# Side-chain preferences of a nanobody against a DJ-1/PfpI domain protein

The target is a DJ-1/PfpI domain-containing protein from the fungal family Ustilaginaceae, and the sequence used here may be a single domain of it.

Target sequence: MSEQNGKKLAVGIVLYDGVTQLDYIGPLTAFAPHFRTYLLHHTLDAVTTDIDAVMALPTATFDQVDQVDILMVPGAPNKHINRLLCDTRFLAQLRRLGSGAQYITSVCTGSLLLARAGLLDGFKATSHWSALEVLAAMGIETVKQRVVHDRNRITAGGVTAGIDFGLTLLEKLKGIDAAKLTQLMMEYDPAPPINAGSPEGAGEKLTAFARQSSKKDVDEGIRIVATPAPL

Starting nanobody (VHH) sequence: QVQLVESGGGLVQAGGSLRLSCAASGFTSNVNLMGWYRQAPGKQRELVAAINFLGRRVNADFVEGRFTISRGNAKNTVYLQMNSLSVEDTAVYYCATDAVTPRGVKEWYWGQGTQVTVSS

Predicted starting complex, target first:
């Protein structure tokens, strides 16, 4: 088989301890039939996720992969994001891979890591609804939309928005028919049983309660990004 | 281009108060976090307090209610009200921000600093 016949676009999905597993598994499910996918970490050791019972196993180290066509950075609870916003080694790898990628993408609070690495300067972006303030504190024009496209930066909202993002990127790169078939096979036709998936749907009272419970970590994130990145 | 000029420093006795001002010009960002930082001799520069365009404030833990950052009616001025000062607050105080220029480049801008000296 010739090397030319087997070439696929490479997607680098970044893993780290505490990652929200659904942030990357959603898009991965859409991507896996169509792209070569790397799950990247500093080592091949299993990493923890936001779900105690679920570990993630990297498929390659950052050092083993010179270049990806698509960089995808999932999010995490703010305490884990705050640790990474201070992590020079991690941010340097994001900057390196993003600088070589055709598309620079994120789900949930992953956009905070992109911004900290200098990959969102001058681009419109989004994040998890609860972390938009931290993104804005880095001087990023924030957009409240489930998937935000600005040139080659594509940033998605929280958690399940990663599925929307995955299908949207697939449509862009492989066409509408590939995206439709993938959507059909995933049976991605949601019918939420309750209507509180956004601050607007949840209402002021519940949203304020949720903001208060995350306030400490959001404030800490803003304090961290109020200083230059450690790059 | 953004320029930041601090004023209001000086000598004050412990328990006293000072109000620092920062005048910014060339400020073009849609959303900016402006902050006050300090550096004591032999120490690293540290965040004191920050405020965004919407008025959201954060403080370093050591501030603990003694200092208040605020924005003036002209959005290019920020203040730091410093109360209950102690000798430990002696430092050069800097105003700073990061801003995205019209060309989309993010840069950090620093003032020259203003000395605060607290005598016992």

Residues are numbered sequentially along each chain, not by an antibody scheme. The site on the target spans two helical stretches, Glu133 to Met138 and Lys215 to Ala226, together with the loop residues Asp121, Gly122, Gly139, Ile140, Thr227 and Pro228. All structures and binding effects described here are computed predictions, and none has been measured. Each trial mutates the best design so far and is compared with it.

## CDR3 at the target's C-terminal segment, with CDR1 and CDR2

The first trial mutates the binder's Trp108 to Met. In the starting design this CDR3 tryptophan lies against Ala226, Thr227 and Pro228 of the target, where a helix gives way to a loop. The variant is predicted to bind far worse and cannot be placed reliably on the target. Methionine is hydrophobic, but its thin, flexible chain probably cannot replace the broad, rigid face of the indole ring.

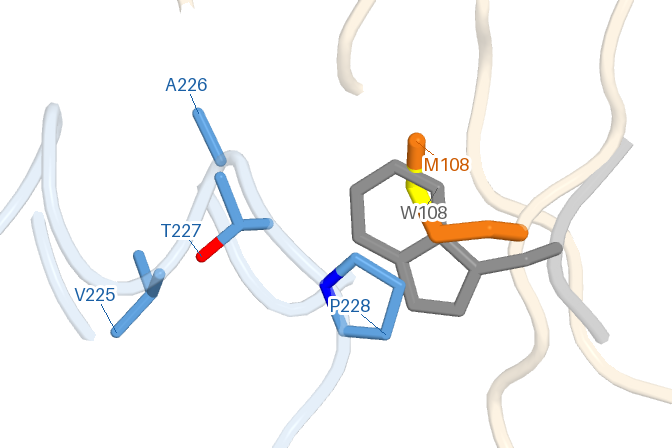
Trp108 to Met, overlaid on the earlier pose, with the old side chain in gray, the new one in orange and target residues Val225 to Pro228 in blue. Here and below, any dashes link polar atoms that lie close in one sampled model; the description keeps to bonds found in a majority of the models.

In CDR1, the next mutation is Val31 to Leu, at a position with no consistent contact with the target. The score is essentially unchanged, and the starting design is retained. Leucine makes no lasting contact either, which suggests that the extra carbon has little to act on.

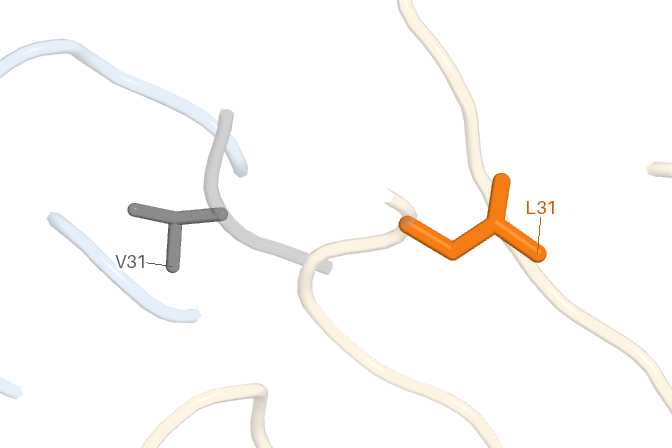
Val31 to Leu, with the old binder overlaid on the new pose and no target residue near enough to draw.

The third trial combines Arg56 to Ile with Asp98 to Tyr. Arg56, in CDR2, rests against the target's Glu133 and forms salt bridges with both Glu133 and Asp219, although it also lies near the positively charged Lys215. Asp98, in CDR3, only grazes the target's Ala137 and Met138. The pair scores far below the starting design, and no dependable complex is predicted. Isoleucine cannot form the salt bridges, and tyrosine may be too bulky for its position, but the two effects cannot be separated.

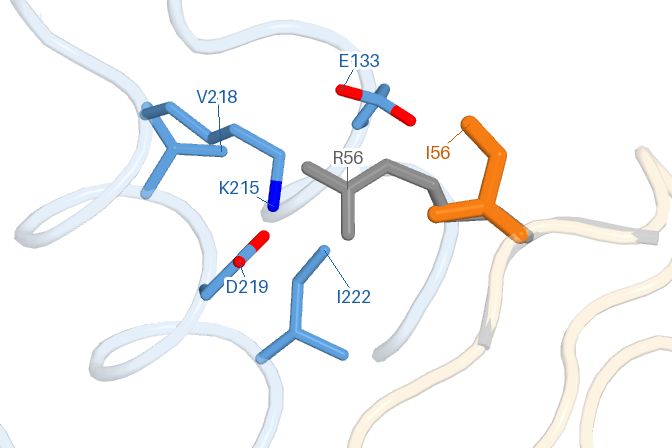
Arg56 to Ile, overlaid on the earlier pose, with target residues Glu133, Lys215, Val218, Asp219 and Ile222.

Asp98 to Ser is then paired with Trp108 to Tyr, altering both the marginal contact with the target's Ala137 and Met138 and the ring that covers Ala226 to Pro228. Together the mutations are predicted to impair binding severely. The nanobody's position becomes uncertain, and this trial alone cannot say which mutation is responsible.

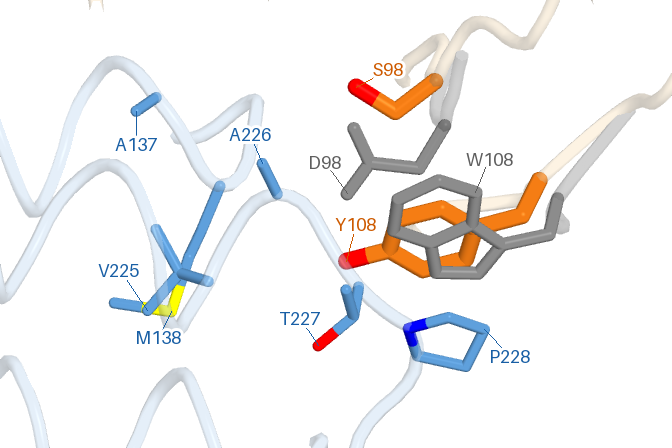
Trp108 to Tyr and Asp98 to Ser, overlaid on the earlier pose, with target residues Ala137, Met138 and Val225 to Pro228.

The fifth trial makes Trp108 to Tyr by itself, changing the ring beside the target's Ala226, Thr227 and Pro228 while leaving the binder's Asp98 in place. It is far inferior to the starting design by the score, again without a well-defined binding mode. The tyrosine is therefore sufficient for a large loss, and the effect of Ser98 remains unknown. Aromatic character alone seems not to be enough, perhaps because the phenol ring covers less surface than an indole.

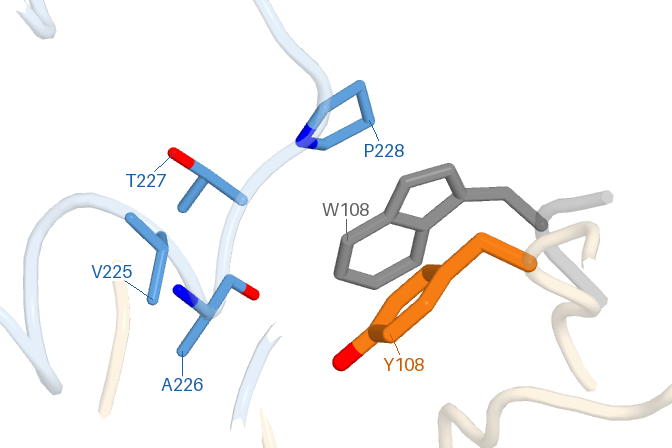
Trp108 to Tyr alone, overlaid on the earlier pose, beside target residues Val225 to Pro228.

Trp108 to Leu offers the same three target residues a branched aliphatic group. This variant scores far below the starting design, which remains the best design so far. Its placement is too uncertain for contacts to be assigned, but the result suggests that the patch needs size and shape as well as hydrophobicity.

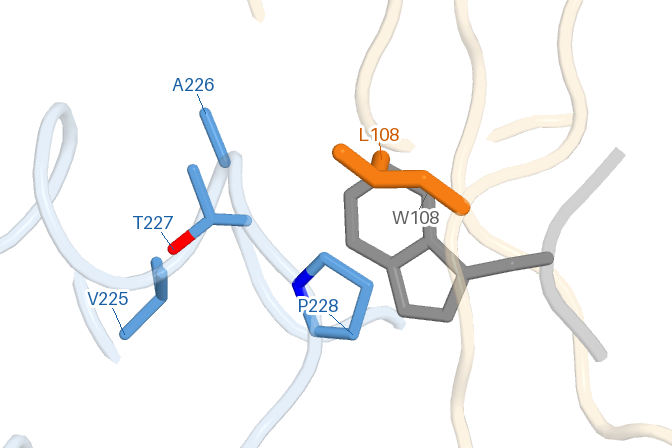
Trp108 to Leu, with target residues Val225, Ala226, Thr227 and Pro228.

## CDR3 beside the target's Asp121 and Gly139 loops

The seventh trial mutates Val100 to Ile in another part of CDR3, where the valine touches the target's Gly139. The variant is predicted to bind better and becomes the best design so far, so Ile100 is carried forward. In the model, the isoleucine lies against the target's Asp121 instead of Gly139. It keeps the β-branched shape of valine while adding one carbon, and that extra reach may give a closer fit to the Asp121 loop.

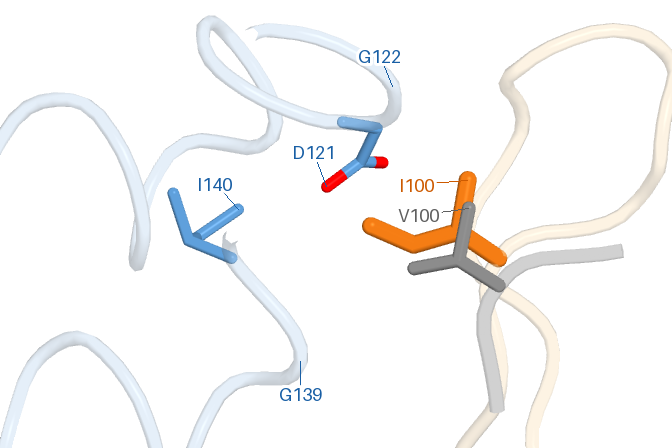
Val100 to Ile, with target residues Asp121, Gly122, Gly139 and Ile140.

## Around the target's Lys215–Ala226 helix

On the Ile100 background, Leu33 to Asp is combined with Arg56 to Lys. Leu33, in CDR1, makes a nonpolar contact with the target's Ala226, while Arg56 bridges the target's Glu133 and Asp219. The double mutant is predicted to bind much worse and finds no convincing position on the target. Aspartate would bring a charge to a hydrophobic contact, where shedding water is costly. Lysine keeps the positive charge but lacks the broad guanidinium group that helps arginine span two carboxylates. Either change, or both, could account for the loss.

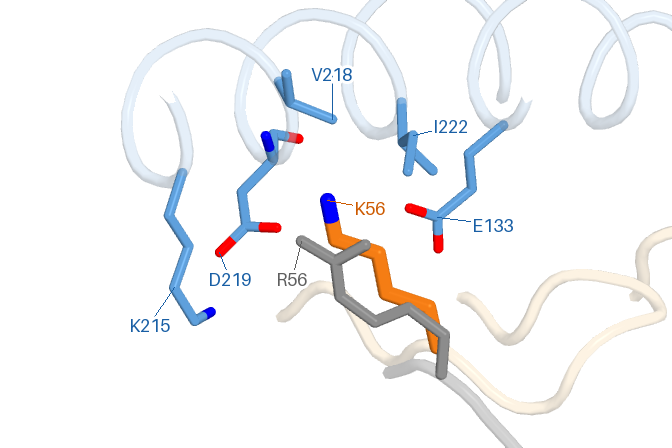
Arg56 to Lys, overlaid on the earlier pose, with target residues Glu133, Lys215, Val218, Asp219 and Ile222.

The ninth trial, Trp108 to Thr, puts a small polar side chain where the indole meets the target's Ala226, Thr227 and Pro228. By the score it is far inferior to the best design so far, and the modelled complex is unreliable. Threonine would probably leave much of that surface uncovered.

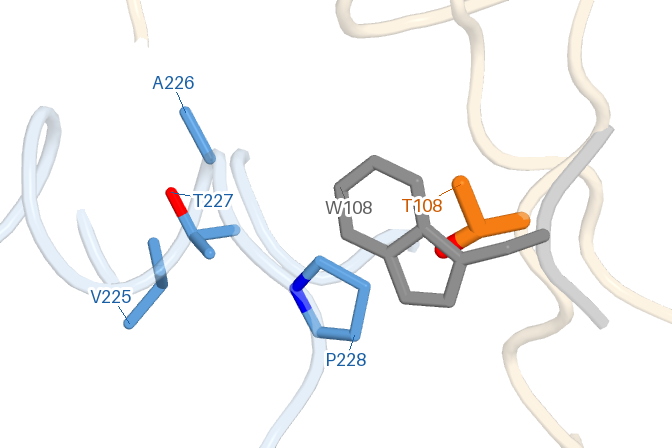
Trp108 to Thr, overlaid on the earlier pose, beside target residues Val225 to Pro228.

Next comes Val58 to Arg in CDR2. In the best design so far, this valine sits against Ile222 and Arg223 on the target helix. The mutation is predicted to impair binding greatly, leaving no trustworthy arrangement of the two proteins. A long, positive side chain may crowd a space suited to valine, and it may also be repelled by the target's Arg223.

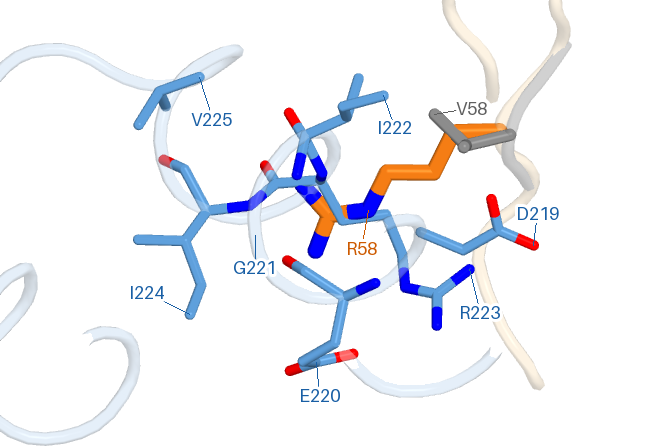
Val58 to Arg, overlaid on the earlier pose, with target residues Asp219 to Val225.

The adjacent binder position is mutated in the eleventh trial, Arg57 to Ala. Unlike its neighbours on either side, Arg57 has no persistent contact with the target. The variant scores above the best design so far and replaces it, adding Ala57 to Ile100. Alanine does not engage the target either, so the contacts do not explain the gain. An indirect effect on the shape or charge of CDR2 is possible.

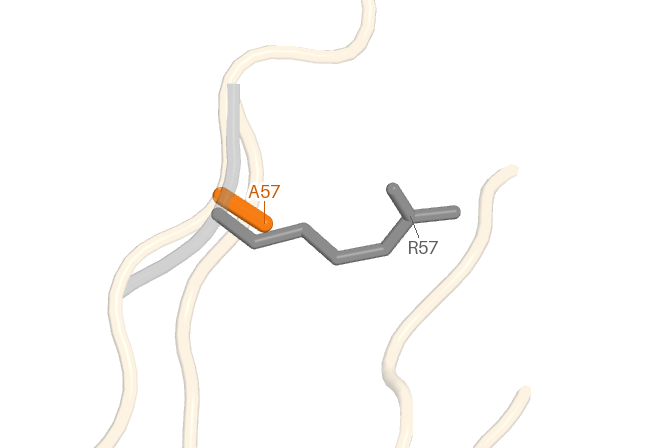
Arg57 to Ala, with no target residue close enough to be shown.

## CDR1 and CDR3 across the target's helix ends and loops

Asn32 to Ser shortens a CDR1 residue that, in the design carrying Ala57 and Ile100, makes no regular contact with the target. The variant is predicted to bind worse, and Asn32 is kept. This happens even though the modelled serine forms hydrogen bonds to the target backbone at Ala136, Ala137 and Gly139. These contacts do not account for the loss. In general, an interface hydrogen bond replaces one made with water, so its appearance in a model need not bring a net gain.

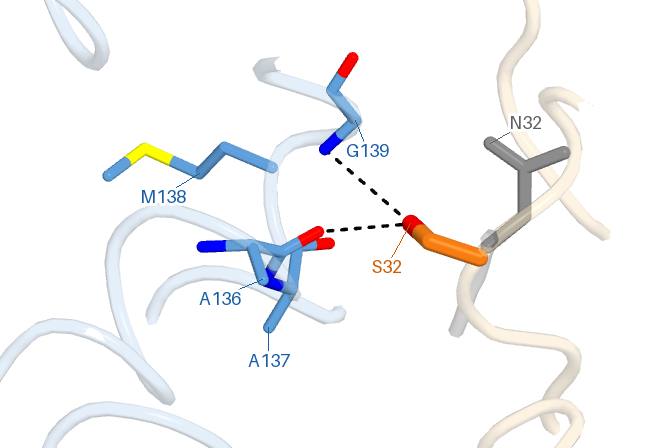
Asn32 to Ser, with target residues Ala136, Ala137, Met138 and Gly139.

The thirteenth trial makes two conservative-sized changes in CDR3, Asp98 to Thr and Lys106 to Arg. Asp98 lies at the edge of contact with the target's Ala137 and Met138, whereas Lys106 leans on the target's Asp121 and donates a hydrogen bond to the backbone of Met138. The combination is predicted to improve binding, and both mutations join the best design so far. Arg106 preserves the lysine's contacts and adds a salt bridge with Asp121, while Thr98 has no stable contact. The new bridge is a plausible cause, since a guanidinium group can serve several acceptors at once. Removing the charge at position 98 may also help, however, and neither mutation is tested alone.

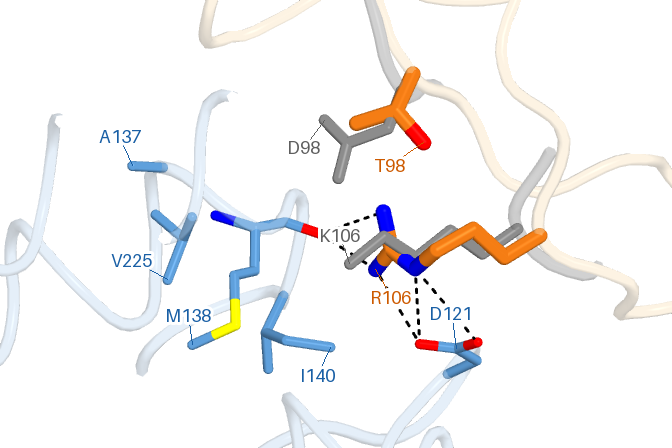
Lys106 to Arg and Asp98 to Thr, with target residues Asp121, Ala137, Met138, Ile140 and Val225.

Ile100 to Leu and Arg106 to Ser are then made together. Both existing residues touch the target's Asp121, and the arginine also supplies the salt bridge to it and the hydrogen bond to Met138. This variant scores far below the best design so far. Leu100 contacts the target's Asp121 and Gly122, and Ser106 still touches Asp121 and hydrogen-bonds to it through its own backbone, but the salt bridge and the Met138 bond are gone. Their loss is a likely explanation, although the altered branching at position 100 may contribute.

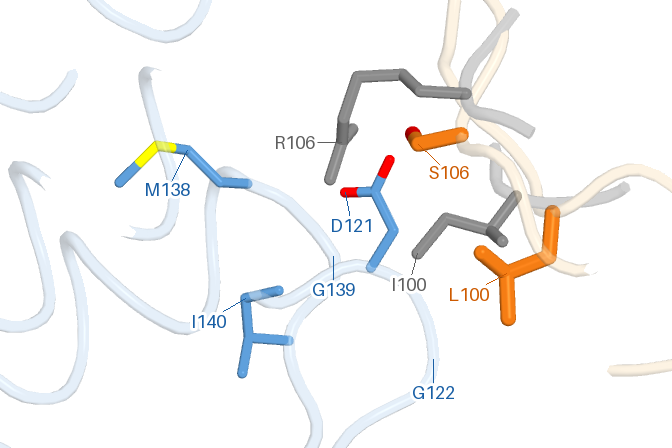
Arg106 to Ser and Ile100 to Leu, with target residues Asp121, Gly122 and Met138 to Ile140.

Trp108 to Ile places a β-branched hydrophobic residue where the indole rests on the target's Ala226, Thr227 and Pro228. The variant is predicted to bind far worse than the best design so far, and its orientation on the target is unresolved. Like leucine, isoleucine probably offers too little flat surface, even with the mutations accumulated elsewhere.

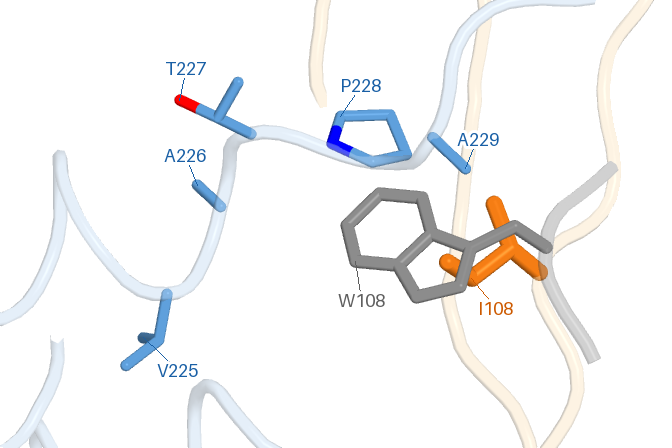
Trp108 to Ile, with target residues Val225 to Ala229.

## The interface as a whole

The best design overall carries Arg57 to Ala, Asp98 to Thr, Val100 to Ile and Lys106 to Arg. It is predicted to bind far better than the starting design, and its interface is modelled with confidence.

Final sequence: QVQLVESGGGLVQAGGSLRLSCAASGFTSNVNLMGWYRQAPGKQRELVAAINFLGRAVNADFVEGRFTISRGNAKNTVYLQMNSLSVEDTAVYYCATTAITPRGVREWYWGQGTQVTVSS

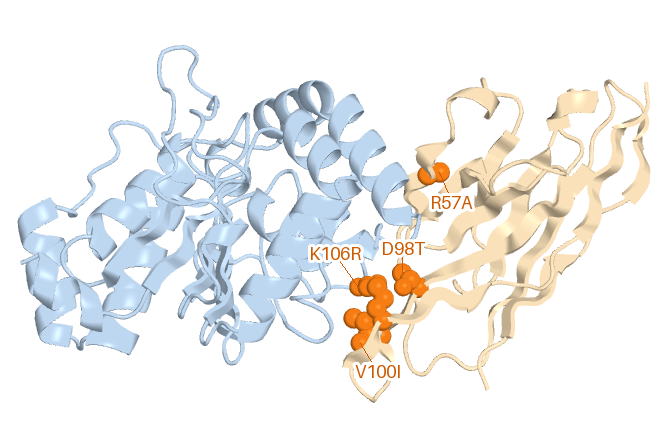
The final complex, with the target in pale blue, the binder in pale orange and the side chains that differ from the start as orange spheres.

The predictions most clearly favor tryptophan at binder position 108, over the target's Ala226 to Pro228. Met, Tyr, Leu, Thr and Ile all score far below it. Around it, the binder's Leu33, Tyr37 and Leu47 gather on Ala226, with Tyr37 hydrogen-bonding to that residue's backbone, and Trp110 meets Pro228. Further along the target helix, the binder's Val58 lies against Asp219, Ile222 and Arg223, and the backbone of Asn59 bonds to Arg223. The roles of Tyr37, Leu47, Asn59 and Trp110 rest on modelled contacts alone, as none is mutated.

At the target's acidic residues, the favored design presents two arginines: Arg56 between Glu133 and Asp219, and Arg106 between Asp121 and the Met138 backbone. The evidence for these, as for nonpolar Leu33 and neutral Thr98, comes only from paired mutations. Single mutations favor isoleucine over valine at position 100, alanine over arginine at 57 and asparagine over serine at 32, while position 31 accepts valine or leucine about equally. The predictions argue against replacing Trp108 or exchanging the compact Val58 for arginine and, more tentatively, against placing an acid at position 33 or giving up either salt-bridging arginine.